# Minibinder variants against an SGNH hydrolase-type esterase

The target is an SGNH hydrolase-type esterase domain-containing protein from Hyphomicrobiales.

Target sequence: MAKAGWAGLAFTTVFGAALATAGQAAEVVALGASNTAGRGRGATPDGVDRPQAYPAQLERLLQAQGCRVRVANAGVAGNTTAQMLARLPKALGKDTRVLILQPGGNDQRRGGGDTGDNVEAIKQFAAARGVAVVMFDQPGRIAGRFRLPDGQHFSAEGHALFASHLAPQVVSAGACR

Starting binder sequence: EPEWDDLPEEEQRRREEAVRLMRKYFRKAKRKYIGPGSPEPREFMRLLASGDLDDLERYVDAV

Predicted complex (target, then binder):
């Protein structure tokens, strides 16, 4: 049976399970690197677990003011903007209204020459899907006093400042309709 | 999601090429389709999902 032979192929493996919480139900998606994921890895391992990362904190802030939305954490430690662009089509679900983009600093591993083009492509893809973009690109300016010993990542208090900084922008972008 | 750097080298090249074509498509389409009310780029997305980067490139070049 030709169909039975296909059931065992590696092609049937879908990467969607890794992004399931970011997909169908979230009105806000936070796309970024380790300061979105919450924690670094390797040489810079500091940070917080996802319940204390700014996407979860932002969700609680919005819900506390009557905005009943979910904020999906689509952060991946170490991601470059090219890697974010590659996962963008799956990260934006049908309910997504606002994308928070944290470009991070990981492009420097590859010389950084494509960062602007990748960020522009992310913005254009979001616009084609009717999704507003809120940039998050200066965590040290927002929460520098809460930087942890690895010099790159932030405490739960730092992530609270990120969430407080982003909340009015996300509301203005239409998350709370 | 597997780390990009841990993928086989050939898969890394494929993802880099897909990203290059996404950048090229949206740069070209910016003048034609992008803005409030623009339709989702249905054929581009179908070709991207197919994994056939040669067909995708031919499509992008023709936009």
């Amino acid at each position: 049976m030709a169909k039975a032979g296909w059931a065992g192929l590696a092609f049937t493996t879908v990467f969607g399970a890794a992004l399931a919480t970011a997909g169908q139900a979230a009105e806000v998606v936070a796309l970024g690197a380790s300061n979105t994921a919450g924690r670094g890895r390797g040489a810079t391992p500091d940070g917080v677990d996802r319940p204390q990362a700014y996407p979860a904190q932002l969700e609680r802030l919005l819900q506390a003011q009557g905005c009943r939305v979910r904020v999906a954490n689509a952060g991946v430690a170490g991601n470059t903007t090219a890697q974010m662009l590659a996962r963008l089509p799956k990260a934006l679900g049908k309910d997504t209204r606002v994308l928070i983009l944290q470009p991070g600093g990981n492009d420097q591993r590859r010389g950084g020459g494509d960062t602007g083009d990748n960020v522009e492509a992310i913005k254009q893809f979001a616009a084609a899907r009717g999704v507003a973009v809120v940039m998050f690109d200066q965590p040290g300016r927002i929460a520098g006093r809460f930087r942890l010993p690895d010099g790159q990542h932030f405490s739960a208090e730092g992530h609270a400042l990120f969430a407080s900084h982003l909340a009015p922008q996300v509301v203005s972008a239409g998350a709370c309709r | 999601e597997p780390e990009w750097d841990d993928l086989p080298e050939e898969e890394q090249r494929r993802r880099e090429e897909a990203v290059r074509l996404m950048r090229k498509y949206f740069r070209k389409a910016k003048r034609k389709y992008i803005g409030p009310g623009s339709p989702e780029p249905r054929e581009f997305m179908r070709l991207l999902a197919s994994g056939d980067l040669d067909d995708l490139e031919r499509y992008v070049d023709a936009v």

Every structure and binding outcome here comes from computation, and none from measurement.

## V19I and R23D

Q: I'm curious: is the mutant with V19I and R23D predicted to hold the target more firmly than the starting binder, our initial template?

A: No, far less firmly. In the template's first helix, V19 rests against target A82 and A86, while R23 forms a salt bridge with target D114, touches D117 and hydrogen-bonds to N118. The mutant cannot be placed reliably on the target. Aspartate is probably repelled by the target's two aspartates, though the bulkier isoleucine may contribute.

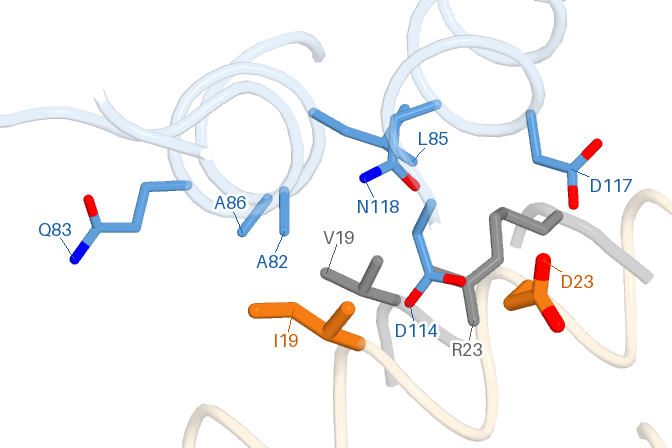
R23D and V19I near target A82, A86, D114, D117 and N118, with old side chains gray, new ones orange and target residues blue. Only one of the repeated predictions is pictured each time, with dashes for its possible hydrogen bonds; only those that persist from model to model count as bonds in the text.

## M22R and K30W

Q: Would M22R and K30W make any difference to predicted binding?

A: Yes, it becomes much weaker. Within the first helix, binder M22 lies against target L85 and P89, and binder K30 pairs with target E120 and touches Q124. No dependable arrangement emerges for the mutant. Either putting a charge on a nonpolar patch or losing a salt bridge could be responsible.

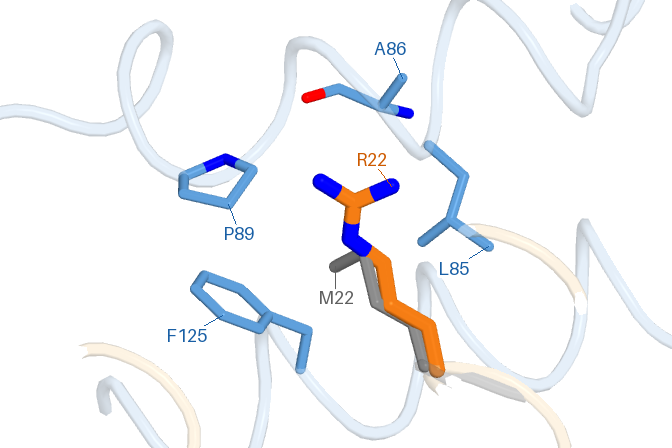
M22R, with the mutant laid onto the template's pose, near target L85, A86, P89 and F125.

## W4T and R23Q

Q: Can you tell me whether W4T with R23Q improves or worsens modelled binding?

A: The pair worsens it, leaving the binder's position uncertain. W4, in the binder's opening loop, covers target A82, Q83 and A86, a surface too broad for threonine. Glutamine at binder position 23 can hydrogen-bond but lacks the charge to pair with target D114. Both losses may matter.

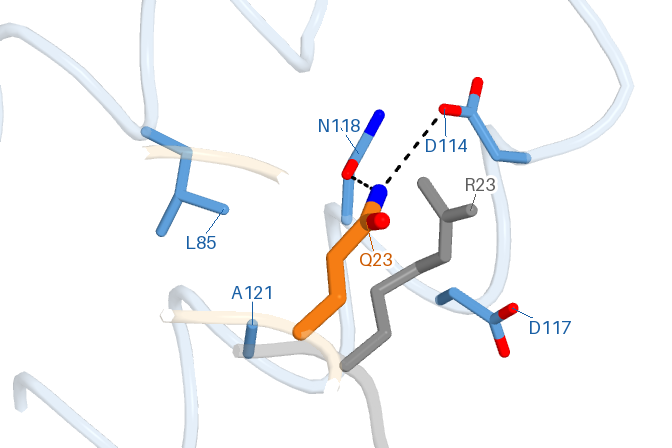
R23Q near target L85, D114, D117, N118 and A121.

## V19A and I34L

Q: True or false: the mutant with V19A and I34L is predicted to bind less tightly than the template.

A: False; predicted binding is roughly equal, and the template stays. Binder A19 meets target L85 and A86, where valine meets A82 and A86. Binder loop position 34 only grazes the target with either side chain. The binder shifts, parting its W4 from target A82 and its E40 from target R129. Position 19 appears to tolerate a smaller nonpolar residue.

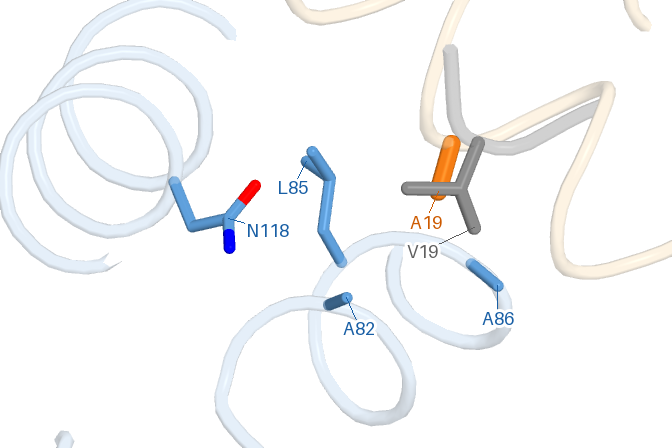
V19A near target A82, L85, A86 and N118.

## W4L and R15I

Q: I'd appreciate your insight: are W4L and R15I expected to give a firmer hold on the target?

A: No, a looser one, with no well-defined docking position. Leucine keeps binder position 4 nonpolar but offers less surface to target A82, Q83 and A86 than tryptophan does. Binder R15, in the first helix, has no consistent target contact in this template, so the lost ring is the likelier cause, although R15I cannot be excluded.

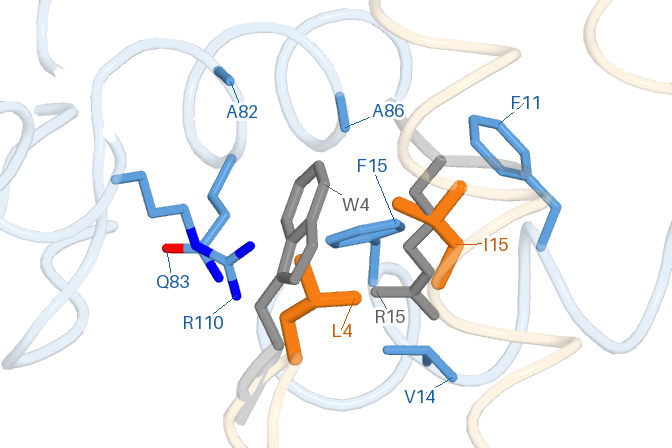
W4L and R15I with target F11, F15, A82, Q83 and A86.

## R23Q and K30N

Q: Would R23Q and K30N change how strongly the binder is computed to bind?

A: Yes, it binds more weakly in the model and finds no reliable seat. Two positive side chains on the binder's first helix become shorter, neutral amides, unable to form the salt bridges to target D114 and E120. This acidic stretch plausibly prefers positive partners, but the two effects cannot be separated.

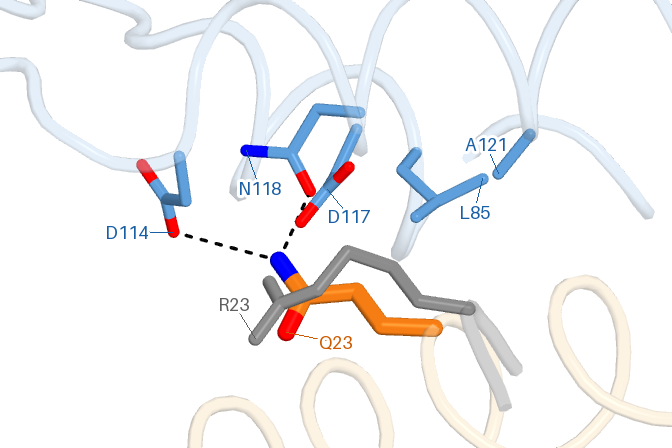
R23Q beside target D114, D117 and N118.

## E1F and K30A

Q: Do E1F and K30A together improve or worsen predicted binding?

A: They worsen it, and the mutant's contacts are unresolved. E1, at the tip of the binder's opening loop, has no regular partner in this template. Alanine at binder position 30 removes both the charge facing target E120 and the long chain touching Q124. That may explain the decline, though an exposed phenylalanine could also be costly.

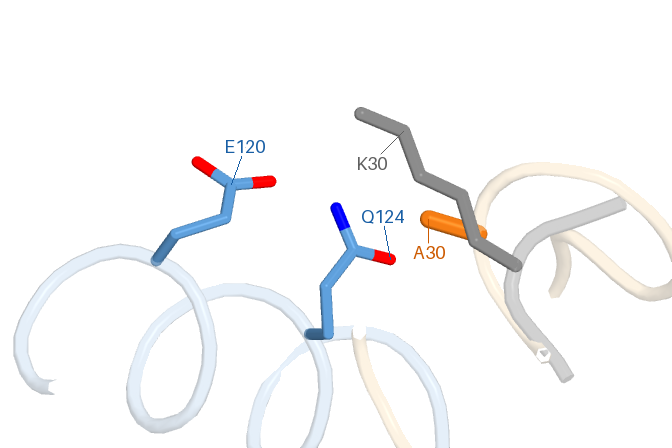
K30A near target E120 and Q124.

## D5E and R23I

Q: True or false: with D5E and R23I, modelled binding is less tight than the template's.

A: True, it is less tight, and no convincing complex emerges. Binder loop residue D5 pairs with target R110, and glutamate preserves that charge on a longer arm. Isoleucine at binder position 23 can supply neither the salt bridge to target D114 nor the hydrogen bond to N118, making it the stronger suspect.

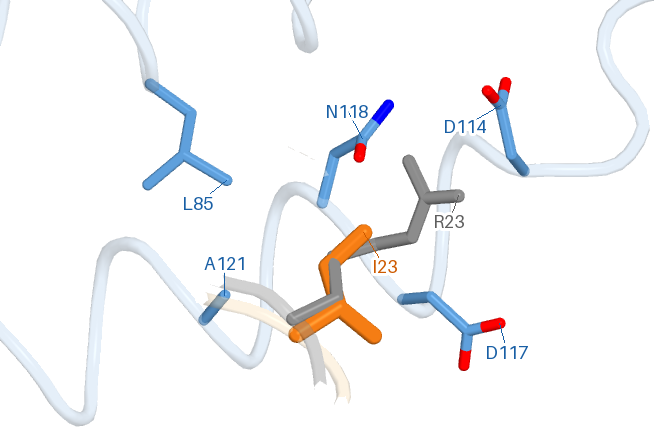
R23I near target L85, D114, D117, N118 and A121.

## W4T

Q: I wonder, does W4T alone leave the target more firmly bound in the prediction?

A: No, less firmly. This replacement is enough by itself to make the binder's placement doubtful. Tryptophan's broad ring presumably covers target A82, Q83 and A86 in a way that small, polar threonine cannot, which also fits the result for the leucine mutant.

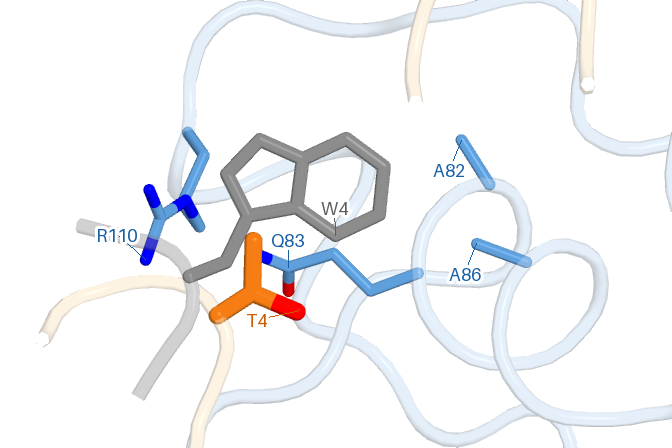
W4T near target A82, Q83, A86 and R110.

## E3A

Q: Would E3A alter predicted binding relative to the template?

A: Yes, it becomes much stronger, and this mutant is the new template. Binder E3, in the opening loop, both touches target R41 and forms a salt bridge with it. Alanine keeps only the packing.

The binder also moves. Its R15 reaches target A86, and its R23 meets target L85 and trades packing against D117 for a salt bridge. Meanwhile, binder W4 leaves target A82 and binder K30 leaves target Q124. Giving up one salt bridge may let the helix settle more favorably.

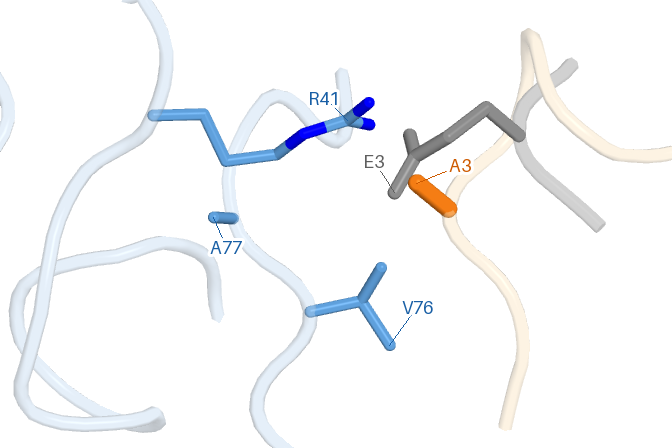
E3A near target R41, V76 and A77.

## K30R and M45G

Q: Can you say whether K30R with M45G helps or harms computed binding?

A: The pair harms it greatly, leaving no trustworthy placement. Arginine retains the charge with which binder K30 engages target E120, albeit in a different shape. Glycine removes the side chain that binder M45 lays against target F125 and may loosen the second helix. M45G seems more disruptive, but it is not tested alone.

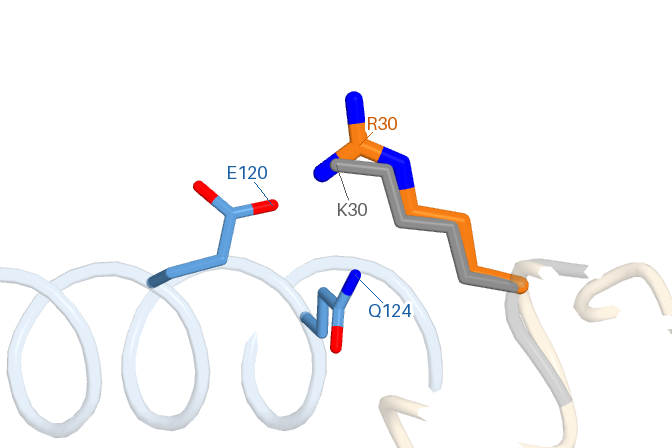
K30R, with the mutant laid onto the template's pose, near target E120 and Q124.

## R15K and K30Q

Q: True or false: R15K and K30Q loosen the binder's predicted grip.

A: True, and by a wide margin. In the template, binder R15 leans on target A86 and binder K30 pairs with target E120, whereas the mutant has no clear bound position. Lysine lacks arginine's flat end group, and glutamine lacks lysine's charge, so lost packing and lost attraction are both possible causes.

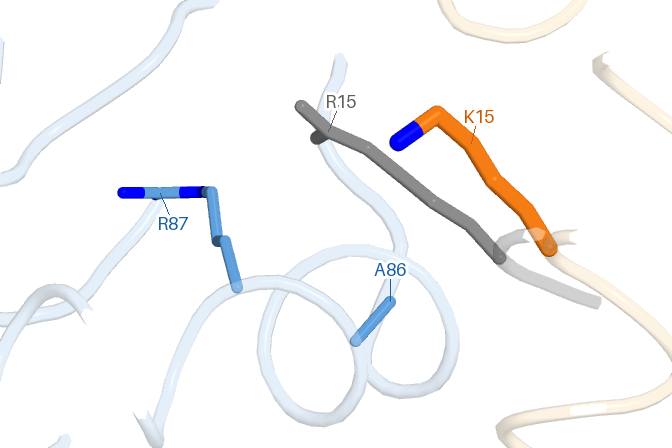
R15K near target A86 and R87.

## D6E and Y25F

Q: I'd welcome your view: do D6E and Y25F secure the target more firmly in the model?

A: Yes, more firmly, and both join E3A in the template. Binder loop residue D6 only brushes target R41, while the longer glutamate forms a salt bridge with it. Binder D5 also gains a bridge to R41, and binder I34 and M45 pick up target Q124 and R129, respectively.

Position 25 in the binder's first helix makes no lasting target contact before or after. Glutamate's reach is the more visible explanation, though Y25F could act indirectly.

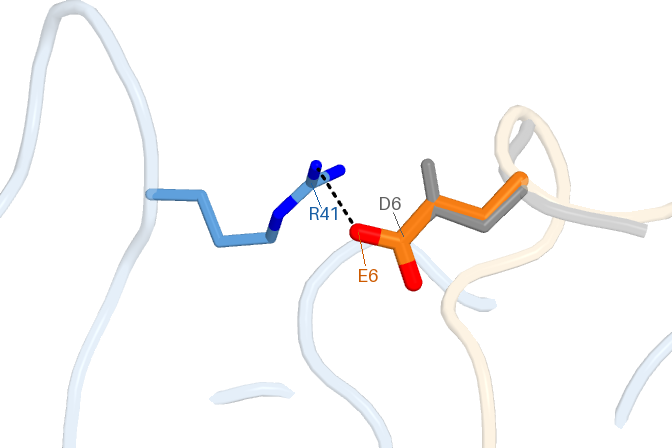
D6E beside target R41.

## E6D and L48A

Q: Would the mutant with E6D and L48A be expected to bind any differently?

A: Yes, far more weakly. L48, in the binder's second helix, sits against target P89 and F125. In the mutant the binder is displaced, and its A48 meets target F11 and F15 instead. Binder D6 still pairs with target R41, but binder E1 loses target V76 and R87, and binder A3 loses R41. Gains elsewhere, such as binder F26 on target A121, do not compensate. Leucine's bulk may help hold the binder in place, though E6D could share responsibility.

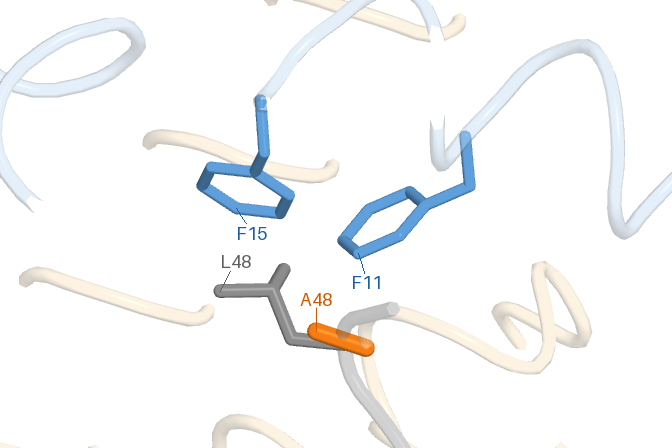
L48A, with the old binder laid onto the new pose, near target F11 and F15.

## R15M

Q: Does R15M improve or worsen predicted binding?

A: It worsens it sharply. Methionine still touches target A86, and binder W4 gains a contact there, but binder E1 and A3 come away from target V76 and R41, respectively. Arginine's charge or shape may help position the opening loop. These modest contact changes do not fully explain so large a drop.

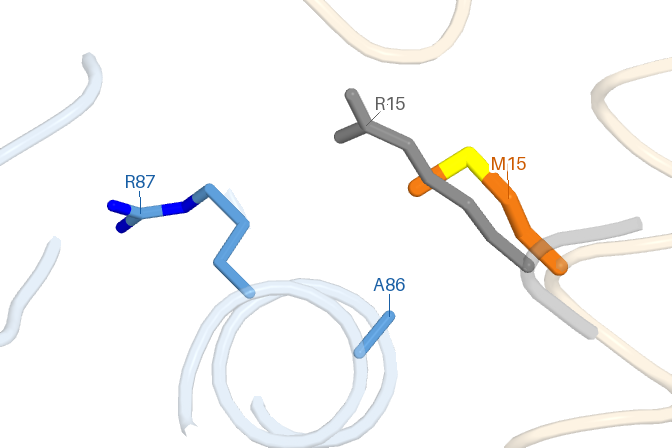
R15M near target A86 and R87.

## E6D and R15L

Q: True or false: E6D with R15L gives weaker computed binding than the template.

A: True, much weaker. The binder changes position, with its L15 lying on target F15 rather than A86. Binder D6 no longer holds target R41, and the packing of binder E1 and A3 is lost, although binder D5 gains a salt bridge to target R110. This fits a preference for arginine at position 15, but shortening E6 may add to the cost.

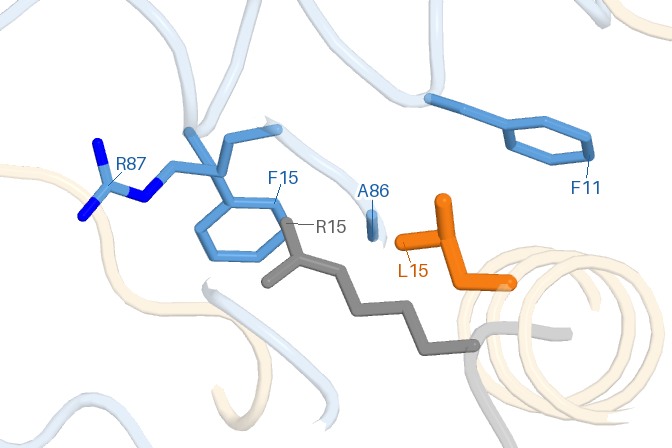
R15L with target F11, F15, A86 and R87.

## A3G

Q: I'm curious about A3G: is the target predicted to be held more firmly?

A: No, far less firmly. Without alanine's methyl group, binder position 3 stops touching target R41. Binder E1 also loses target V76, while binder W4 gains target A86. Glycine probably costs both a small packing surface and some of the loop's rigidity.

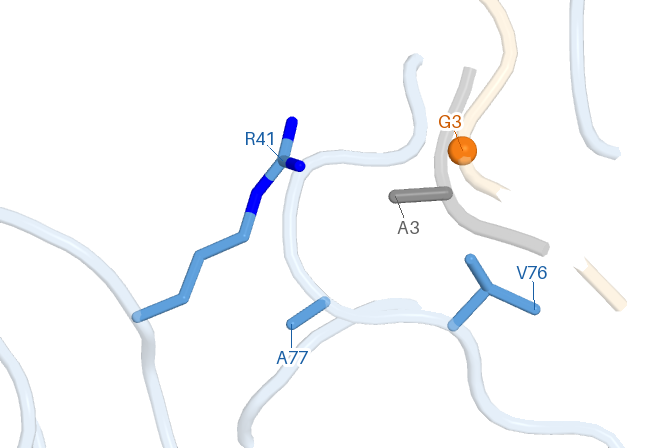
A3G near target R41, V76 and A77.

## A3Q

Q: Would A3Q make a difference to modelled binding?

A: Yes, it becomes much weaker. Glutamine keeps the packing on target R41 and even adds hydrogen bonds to R41 and the backbone of target A77. However, binder R23 loses target L85 and exchanges its salt bridge with D117 for simple packing, reversing changes seen with E3A. A long polar residue at position 3, whether glutamine or glutamate, may attach the loop at the helix's expense.

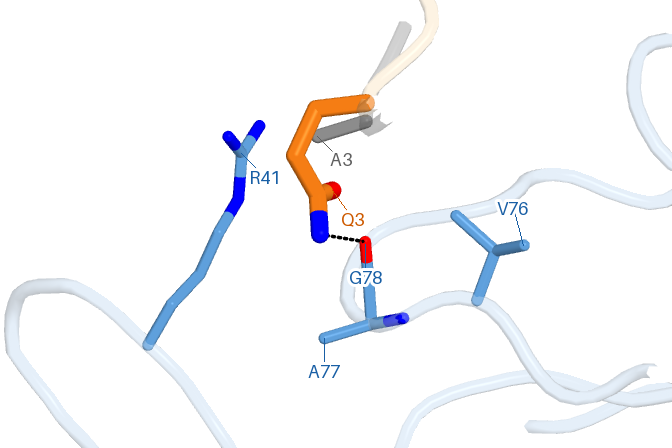
A3Q near target R41, V76, A77 and G78.

## Y33G and P41T

Q: Can you tell me whether Y33G with P41T improves or worsens predicted binding?

A: The pair improves it, and both replacements enter the template. Binder loop residue Y33 skims target A128, which glycine does not reach. Binder P41, in the second helix, rests on that same alanine, which threonine only grazes.

The gains lie elsewhere: binder R23, F26 and P36 add packing against target D117, A121 and A127, respectively. Binder A3 and E6 release target R41, and binder R23 leaves target L85. More backbone freedom around the connecting loop may allow a closer fit, though neither replacement can be credited alone.

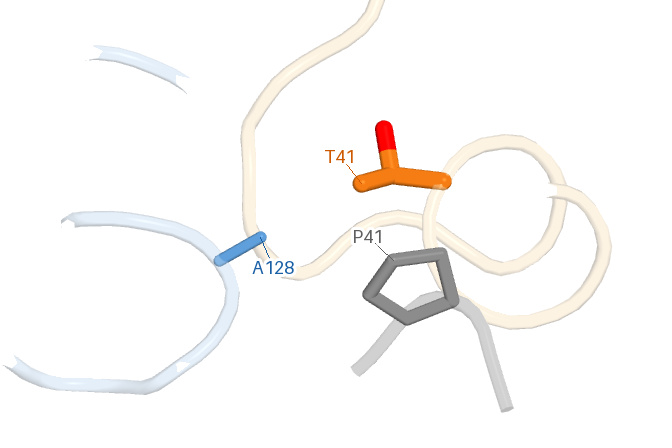
P41T beside target A128.

## E3A, D6E, Y25F, Y33G and P41T together

The best design overall carries these five replacements, and its predicted binding is far better than the starting binder's.

Its sequence: EPAWDELPEEEQRRREEAVRLMRKFFRKAKRKGIGPGSPETREFMRLLASGDLDDLERYVDAV

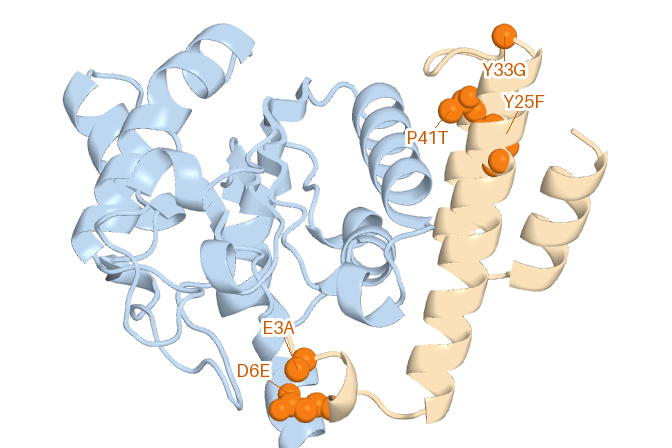
The whole final complex, with the target pale blue, the binder pale orange and side chains that differ from the start as orange spheres.

## What this target wants from a binder

The predictions favor a nonpolar face laid across the target's helices. Binder V19 and M22 cover the patch around target L85 and A86, while binder M22, F26, M45 and L48 surround target F125, and binder P36 meets target A127 and A128. Position 19 appears to accept alanine. Mutants that put a charge at 22 or shrink 45 or 48 fare much worse, although each carries a second replacement.

Beside that face, the models favor arginine at binder position 23, facing target D114, D117 and N118, along with arginine at binder position 15 and tryptophan at 4. Keeping binder K30 is prudent but less certain, since it is never replaced alone and is not among the final design's steady contacts.

In the binder's opening loop, the predictions prefer alanine at position 3 to glycine, glutamine or glutamate, with acidic residues nearby to meet target R41. Binder E6 with F25, and G33 with T41, are favored as pairs. Adding polar contacts for their own sake is best avoided: at position 3, an extra salt bridge or hydrogen bond comes with much weaker predicted binding.